# Side-chain replacements in a minibinder against a DUF600 family protein

The starting design, a 71-residue minibinder, was modelled with its third strand paired along a strand of the target, a DUF600 family protein from Gammaproteobacteria. All structures and binding changes described here were computed rather than measured.

Target sequence: MKEQEIYQRIGELLWSIMPEEAVRIDFLGDIYPEHYSGGAQWVLANGEDCYFPMGGRPYEIEREIIDLMHKLKEISSQEWTQYIFSLTNDMAFNIKFAYVPEDDSWGSLYMKGISDLTWEEADKYNIPREIWEERVKAKAEKQDS

Starting binder sequence: MTEEERMLEKAIAAARAWYGPSLKEIELLEAERIPLDGGRSEGWRFTFLVVLKIRGKLKPPPYVVTIRVPQ

Binder V64, T66 and R68 made backbone hydrogen bonds with target G38, Y36 and E34, respectively. From the binder's first helix, W18 rested against target D30, Y32, H35 and G107, while the first two strands reached target M54, Y59 and R63. Each design was built from, and compared with, the best one so far, termed the reference. Replacements always denote binder residues.

1. Y19->N altered a helix residue lying against target G107, and R45->V removed a second-strand positive charge near target R63. With both applied, predicted binding went down. N19 only grazed target W106 and G107, and V45 grazed target Y36. Lost ring packing may have outweighed any relief of charge repulsion, although neither replacement was isolated.

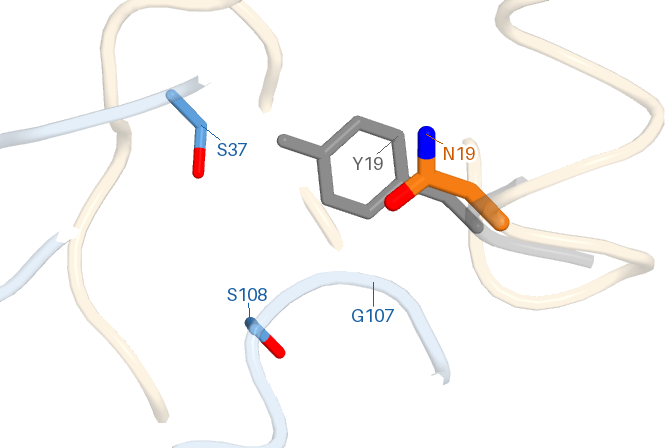
Y19->N near target S37, G107 and S108, with the old side chain gray, the new one orange and target residues blue. In every panel, a dashed line is a polar contact in that particular model; the description keeps to bonds found in a majority of the models.

2. S22->K changed a loop serine hydrogen-bonded to target N126 and the Y125 backbone, while E32->K changed a first-strand residue at the fringe of target R63. Upon these replacements, the complex was predicted to form far less readily. No reliable pose emerged, so crowding in the loop and repulsion from target R63 remained conjectures.

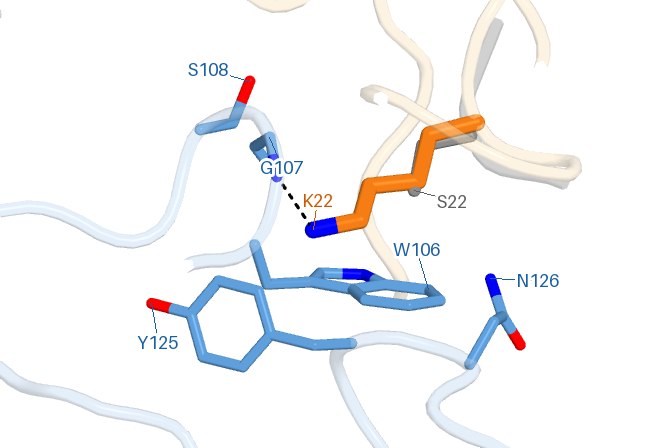
S22->K with target W106, G107, S108, Y125 and N126.

3. S22->M replaced the same hydrogen-bonding serine alone. When introduced, it impaired modelled binding. Methionine leaned on target W106 and G107 but made neither hydrogen bond, and binder P21 lost its packing against target W106. The site appeared to prefer a short polar group to hydrophobic bulk.

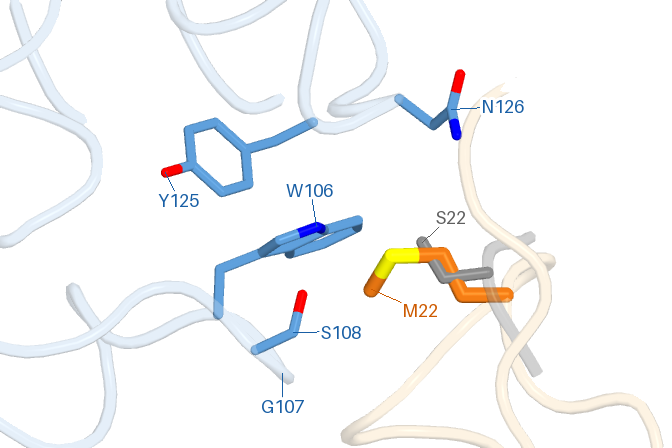
S22->M with target W106, G107, S108, Y125 and N126.

4. Y19->H and V65->H changed residues resting on target G107 and S37, respectively. The expected effect on affinity was detrimental. H19 merely brushed target W106 and G107, while H65, on the third strand, met target H35. Binder W18 lost its packing and backbone bond with target G107, which may have contributed.

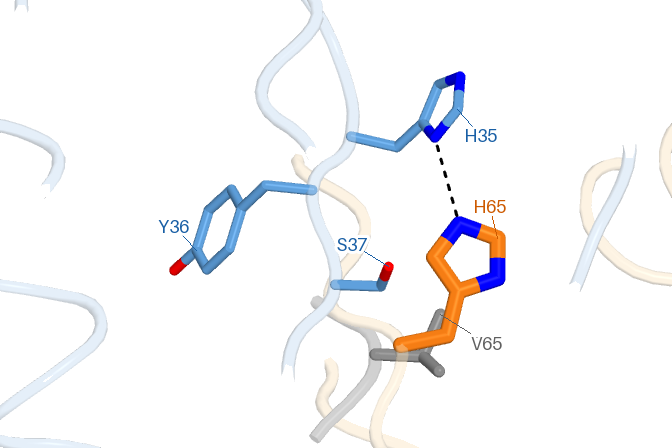
V65->H beside target H35, Y36 and S37.

5. Y19->H was next made alone, again at the contact with target G107. In the prediction it seemed binding-neutral, and it was not retained. Histidine preserved that contact, suggesting that another flat ring could substitute for tyrosine. This implicated V65->H, alone or in combination, in the preceding loss.

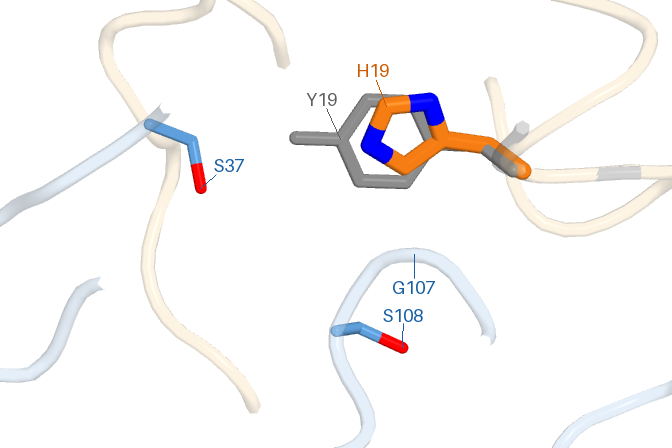
Y19->H near target S37, G107 and S108.

6. K53->T changed a second-strand residue whose backbone hydrogen-bonded to target N126. With it applied, computed binding stayed about level, and the reference stood. Threonine kept the bond, as was plausible for an interaction made by the main chain.

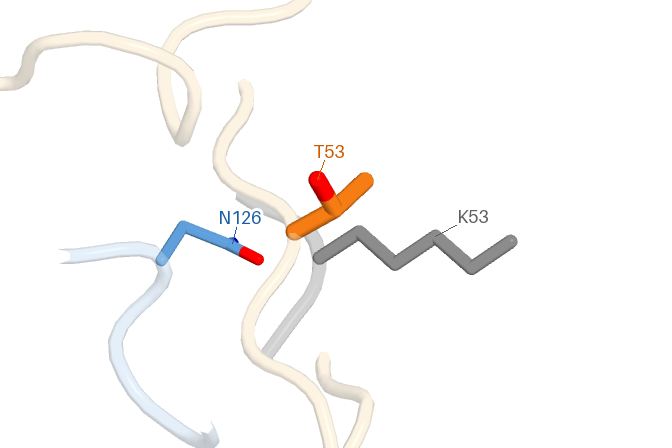
K53->T beside target N126.

7. R45->Y removed the charge near target R63, and I54->D replaced a second-strand residue nestled against target S108 and Y125. Upon this pairing, the modelled complex formed far less readily. No dependable placement was obtained. A carboxylate may have been costly where a hydrophobic side chain had packed, but the tyrosine could not be cleared of blame.

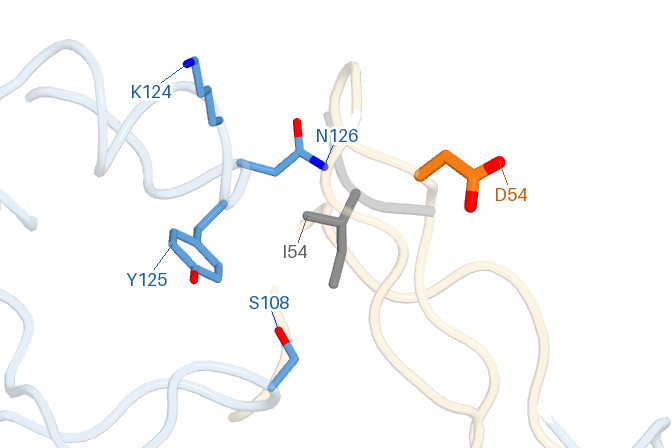
I54->D with target S108, K124, Y125 and N126.

8. P61->N and V64->T both lay in the third strand. P61 had skimmed target R57, while V64 had packed against target Y59 and I66 and bonded to the G38 backbone. When introduced together, they greatly improved predicted binding, and this design became the reference. The binder shifted: T64 now packed and paired backbones with target Y36, N61 lay lightly against target S37, G38, G39 and Y110, and binder Y63 and V65 reached target H35. Removing proline restored a backbone NH, and threonine suits strands, so the pair may have allowed a better strand register.

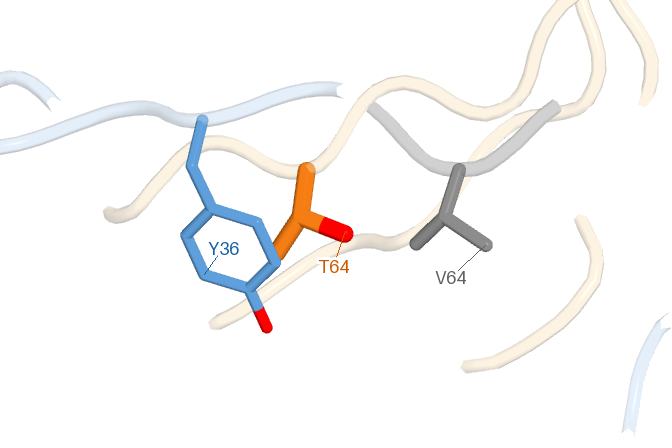
V64->T beside target Y36, with the old binder superimposed on the new pose.

9. L29->I changed a first-strand contact with target Y59, and L49->P a second-strand contact with target M54 and R57. With both applied, predicted binding fell. I29 still met target Y59, while P49 touched target M54 and Y59 but not R57. Proline, which fits strands poorly, was the likelier cause, though it was not tested alone.

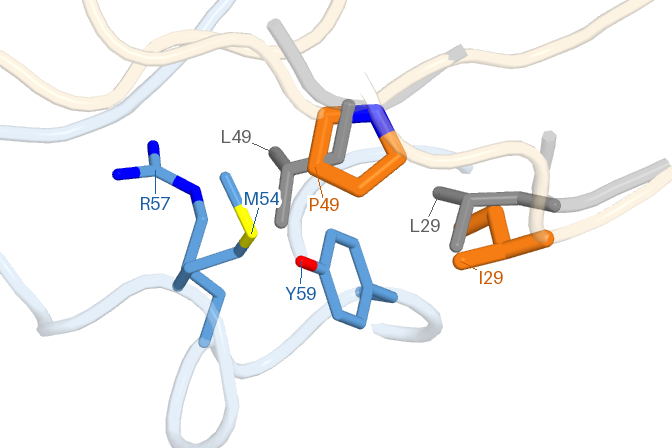
L49->P and L29->I with target M54, R57 and Y59.

10. E25->K and E30->Y removed two first-strand acids, the former grazing target M54 and the latter salt-bridged to target R63. Upon their replacement, the complex was predicted to form much less readily. The binder moved, and neither new residue held a stable contact. The lost salt bridge and a more positive surface near the target's arginines were both plausible causes.

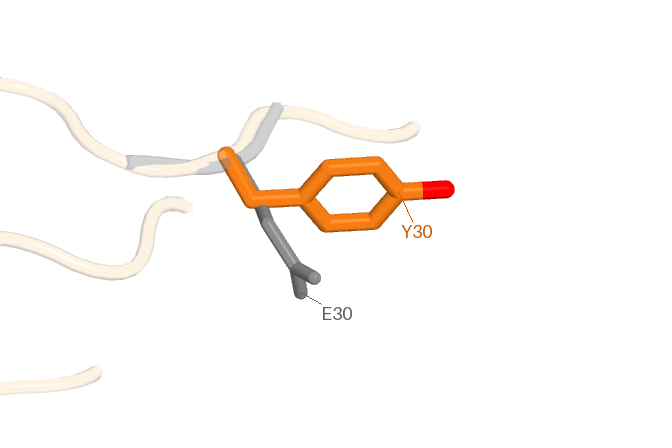
E30->Y, with the old binder superimposed on the new pose and no target residue near enough to draw.

11. T47->G and V51->K changed second-strand residues lying on target Y59 and M54, respectively. When introduced, they weakened computed binding. G47 made no lasting contact; K51 still reached target M54, but binder E27 no longer did. Lost packing and the flexibility of glycine may have loosened this face of the sheet.

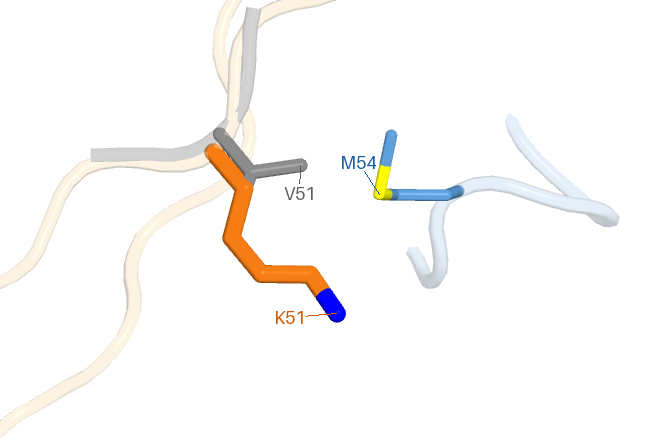
V51->K beside target M54.

12. A17->K lengthened a helix residue with no consistent target contact. Essentially no effect on affinity was expected, and the reference was kept. Lysine only brushed target W106, and binder W18 exchanged some contacts for others, consistent with position 17 being peripheral.

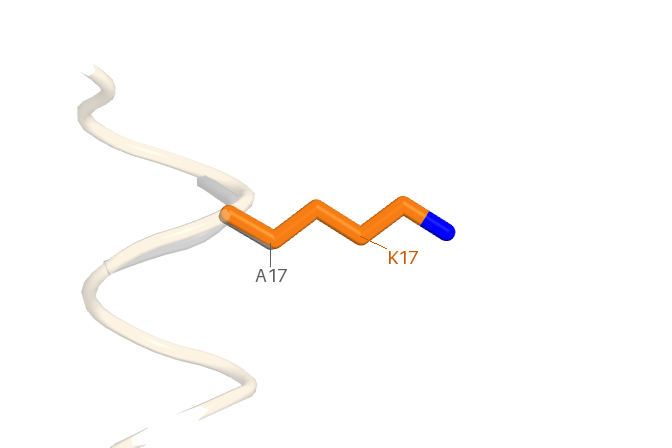
A17->K, with no target residue near enough to draw.

13. E42->K changed a second-strand residue without stable target contacts, while N61->P restored proline where asparagine had skirted target S37 to G39 and Y110. The pair seemed to hurt predicted binding severely. K42 remained unengaged, P61 met target Y51 in a shifted pose, and binder Y63 left target H35. Proline probably disturbed the strand pairing, although the charge reversal could have contributed.

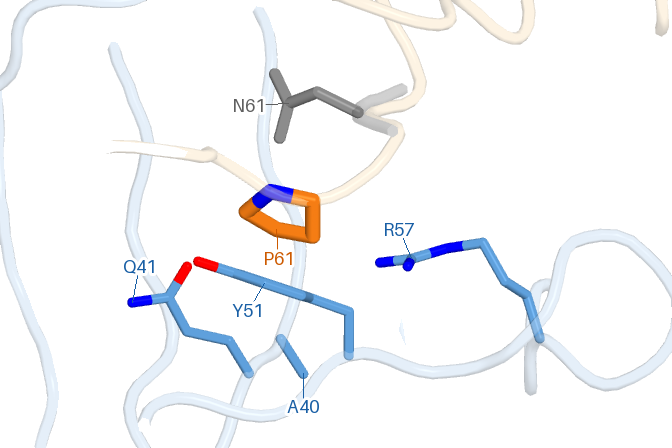
N61->P with target A40, Q41, Y51 and R57, the old binder superimposed on the new pose.

14. S22->Y replaced the serine bonded to target N126, and Y63->V removed a third-strand ring lying against target H35. With both applied, modelled binding dropped sharply. The binder could not be placed confidently. Bulk at position 22 and lost aromatic packing were each possible explanations.

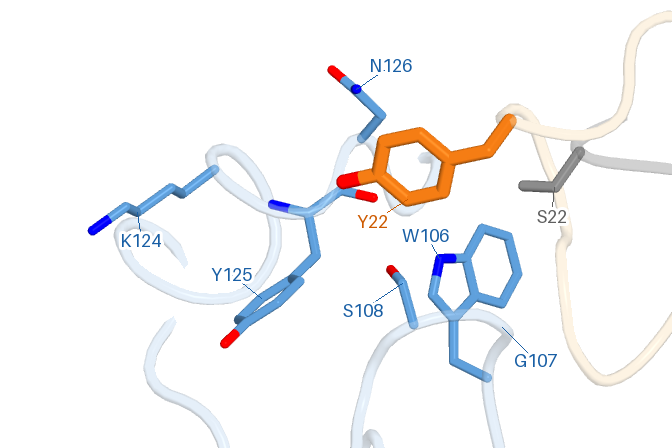
S22->Y with target W106, S108, Y125 and N126.

15. N61->R alone replaced the asparagine lightly touching target S37 to G39 and Y110. Upon this change, the computed complex formed far less readily. There was no trustworthy pose to inspect, but a long cation may have fitted poorly so close to the target strand and target R57.

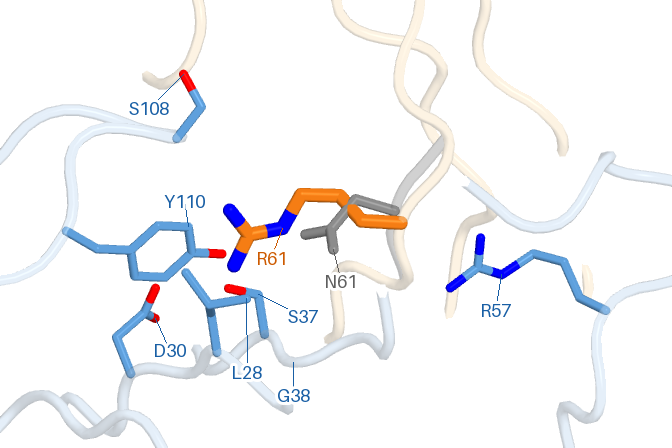
N61->R superimposed on the earlier design's pose, with target D30, S37, G38, R57 and Y110.

16. K10->E changed a helix residue lacking persistent target contact, and S22->D again replaced the serine bonded to target N126. When introduced, they improved predicted binding, and both passed into the new reference. E10 stayed unengaged, whereas D22 hydrogen-bonded to target S108 as well as N126. Aspartate plausibly supplied the short polar group that lysine, methionine and tyrosine could not, though a contribution from E10 was not excluded.

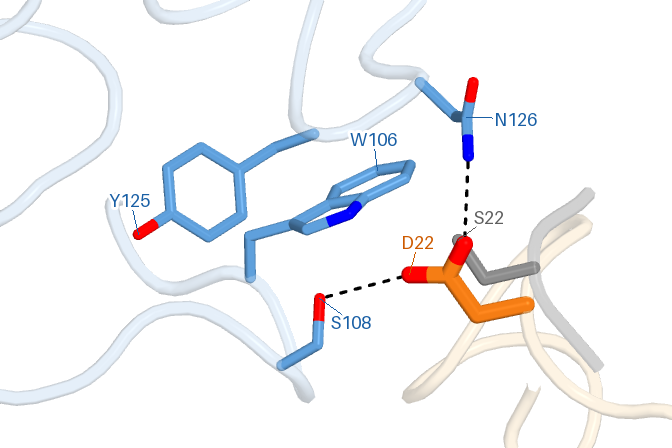
S22->D with target W106, S108, Y125 and N126.

17. P62->E replaced a third-strand proline resting on target Y59. The expected effect on affinity was beneficial, and the replacement was kept. Binder E62 paired backbones with target G38, and both packed against and formed a salt bridge with target R63. The freed backbone NH probably extended the strand pairing, while the acid complemented the arginine.

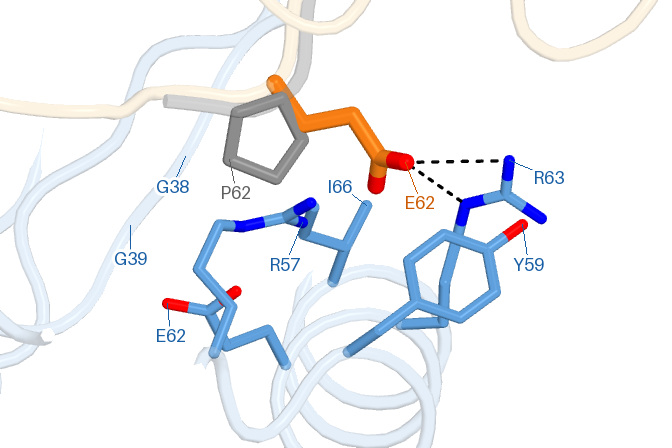
Binder P62->E with target G38, R57, Y59, R63 and I66.

Design 17 was the best overall, carrying K10->E, S22->D, P61->N, P62->E and V64->T. Its predicted binding far exceeded that of the starting design, and its interface was modelled with confidence.

Final binder sequence: MTEEERMLEEAIAAARAWYGPDLKEIELLEAERIPLDGGRSEGWRFTFLVVLKIRGKLKPNEYTVTIRVPQ

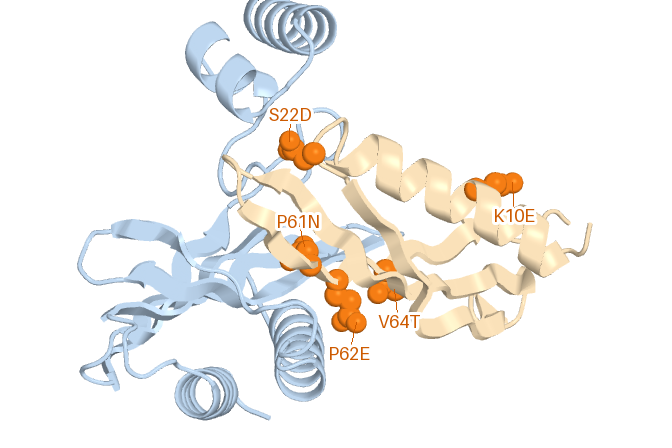
The final complex, with the target pale blue, the binder pale orange and side chains differing from the start as orange spheres.

Taken together, the predictions favored a binder strand paired along target E34 to G39. This was best served by asparagine at binder position 61, finally bonded to the target G39 backbone, glutamate at 62 facing target R63, and threonine at 64 against target Y36. Around this strand, the favored binder kept W18, Y63 and V65 against target H35, a ring at 19, and a short hydrogen-bonding residue at 22. It also retained hydrophobic L49 and V51 over target M54 and acidic E30 beside target R63, although these were tested only in paired replacements.

The predictions disfavored arginine at binder position 61, methionine at 22 and proline at 62. Less directly, they argued against other large residues at 22, proline at 49 or 61, histidine at 65, glycine at 47 and an acid at 54.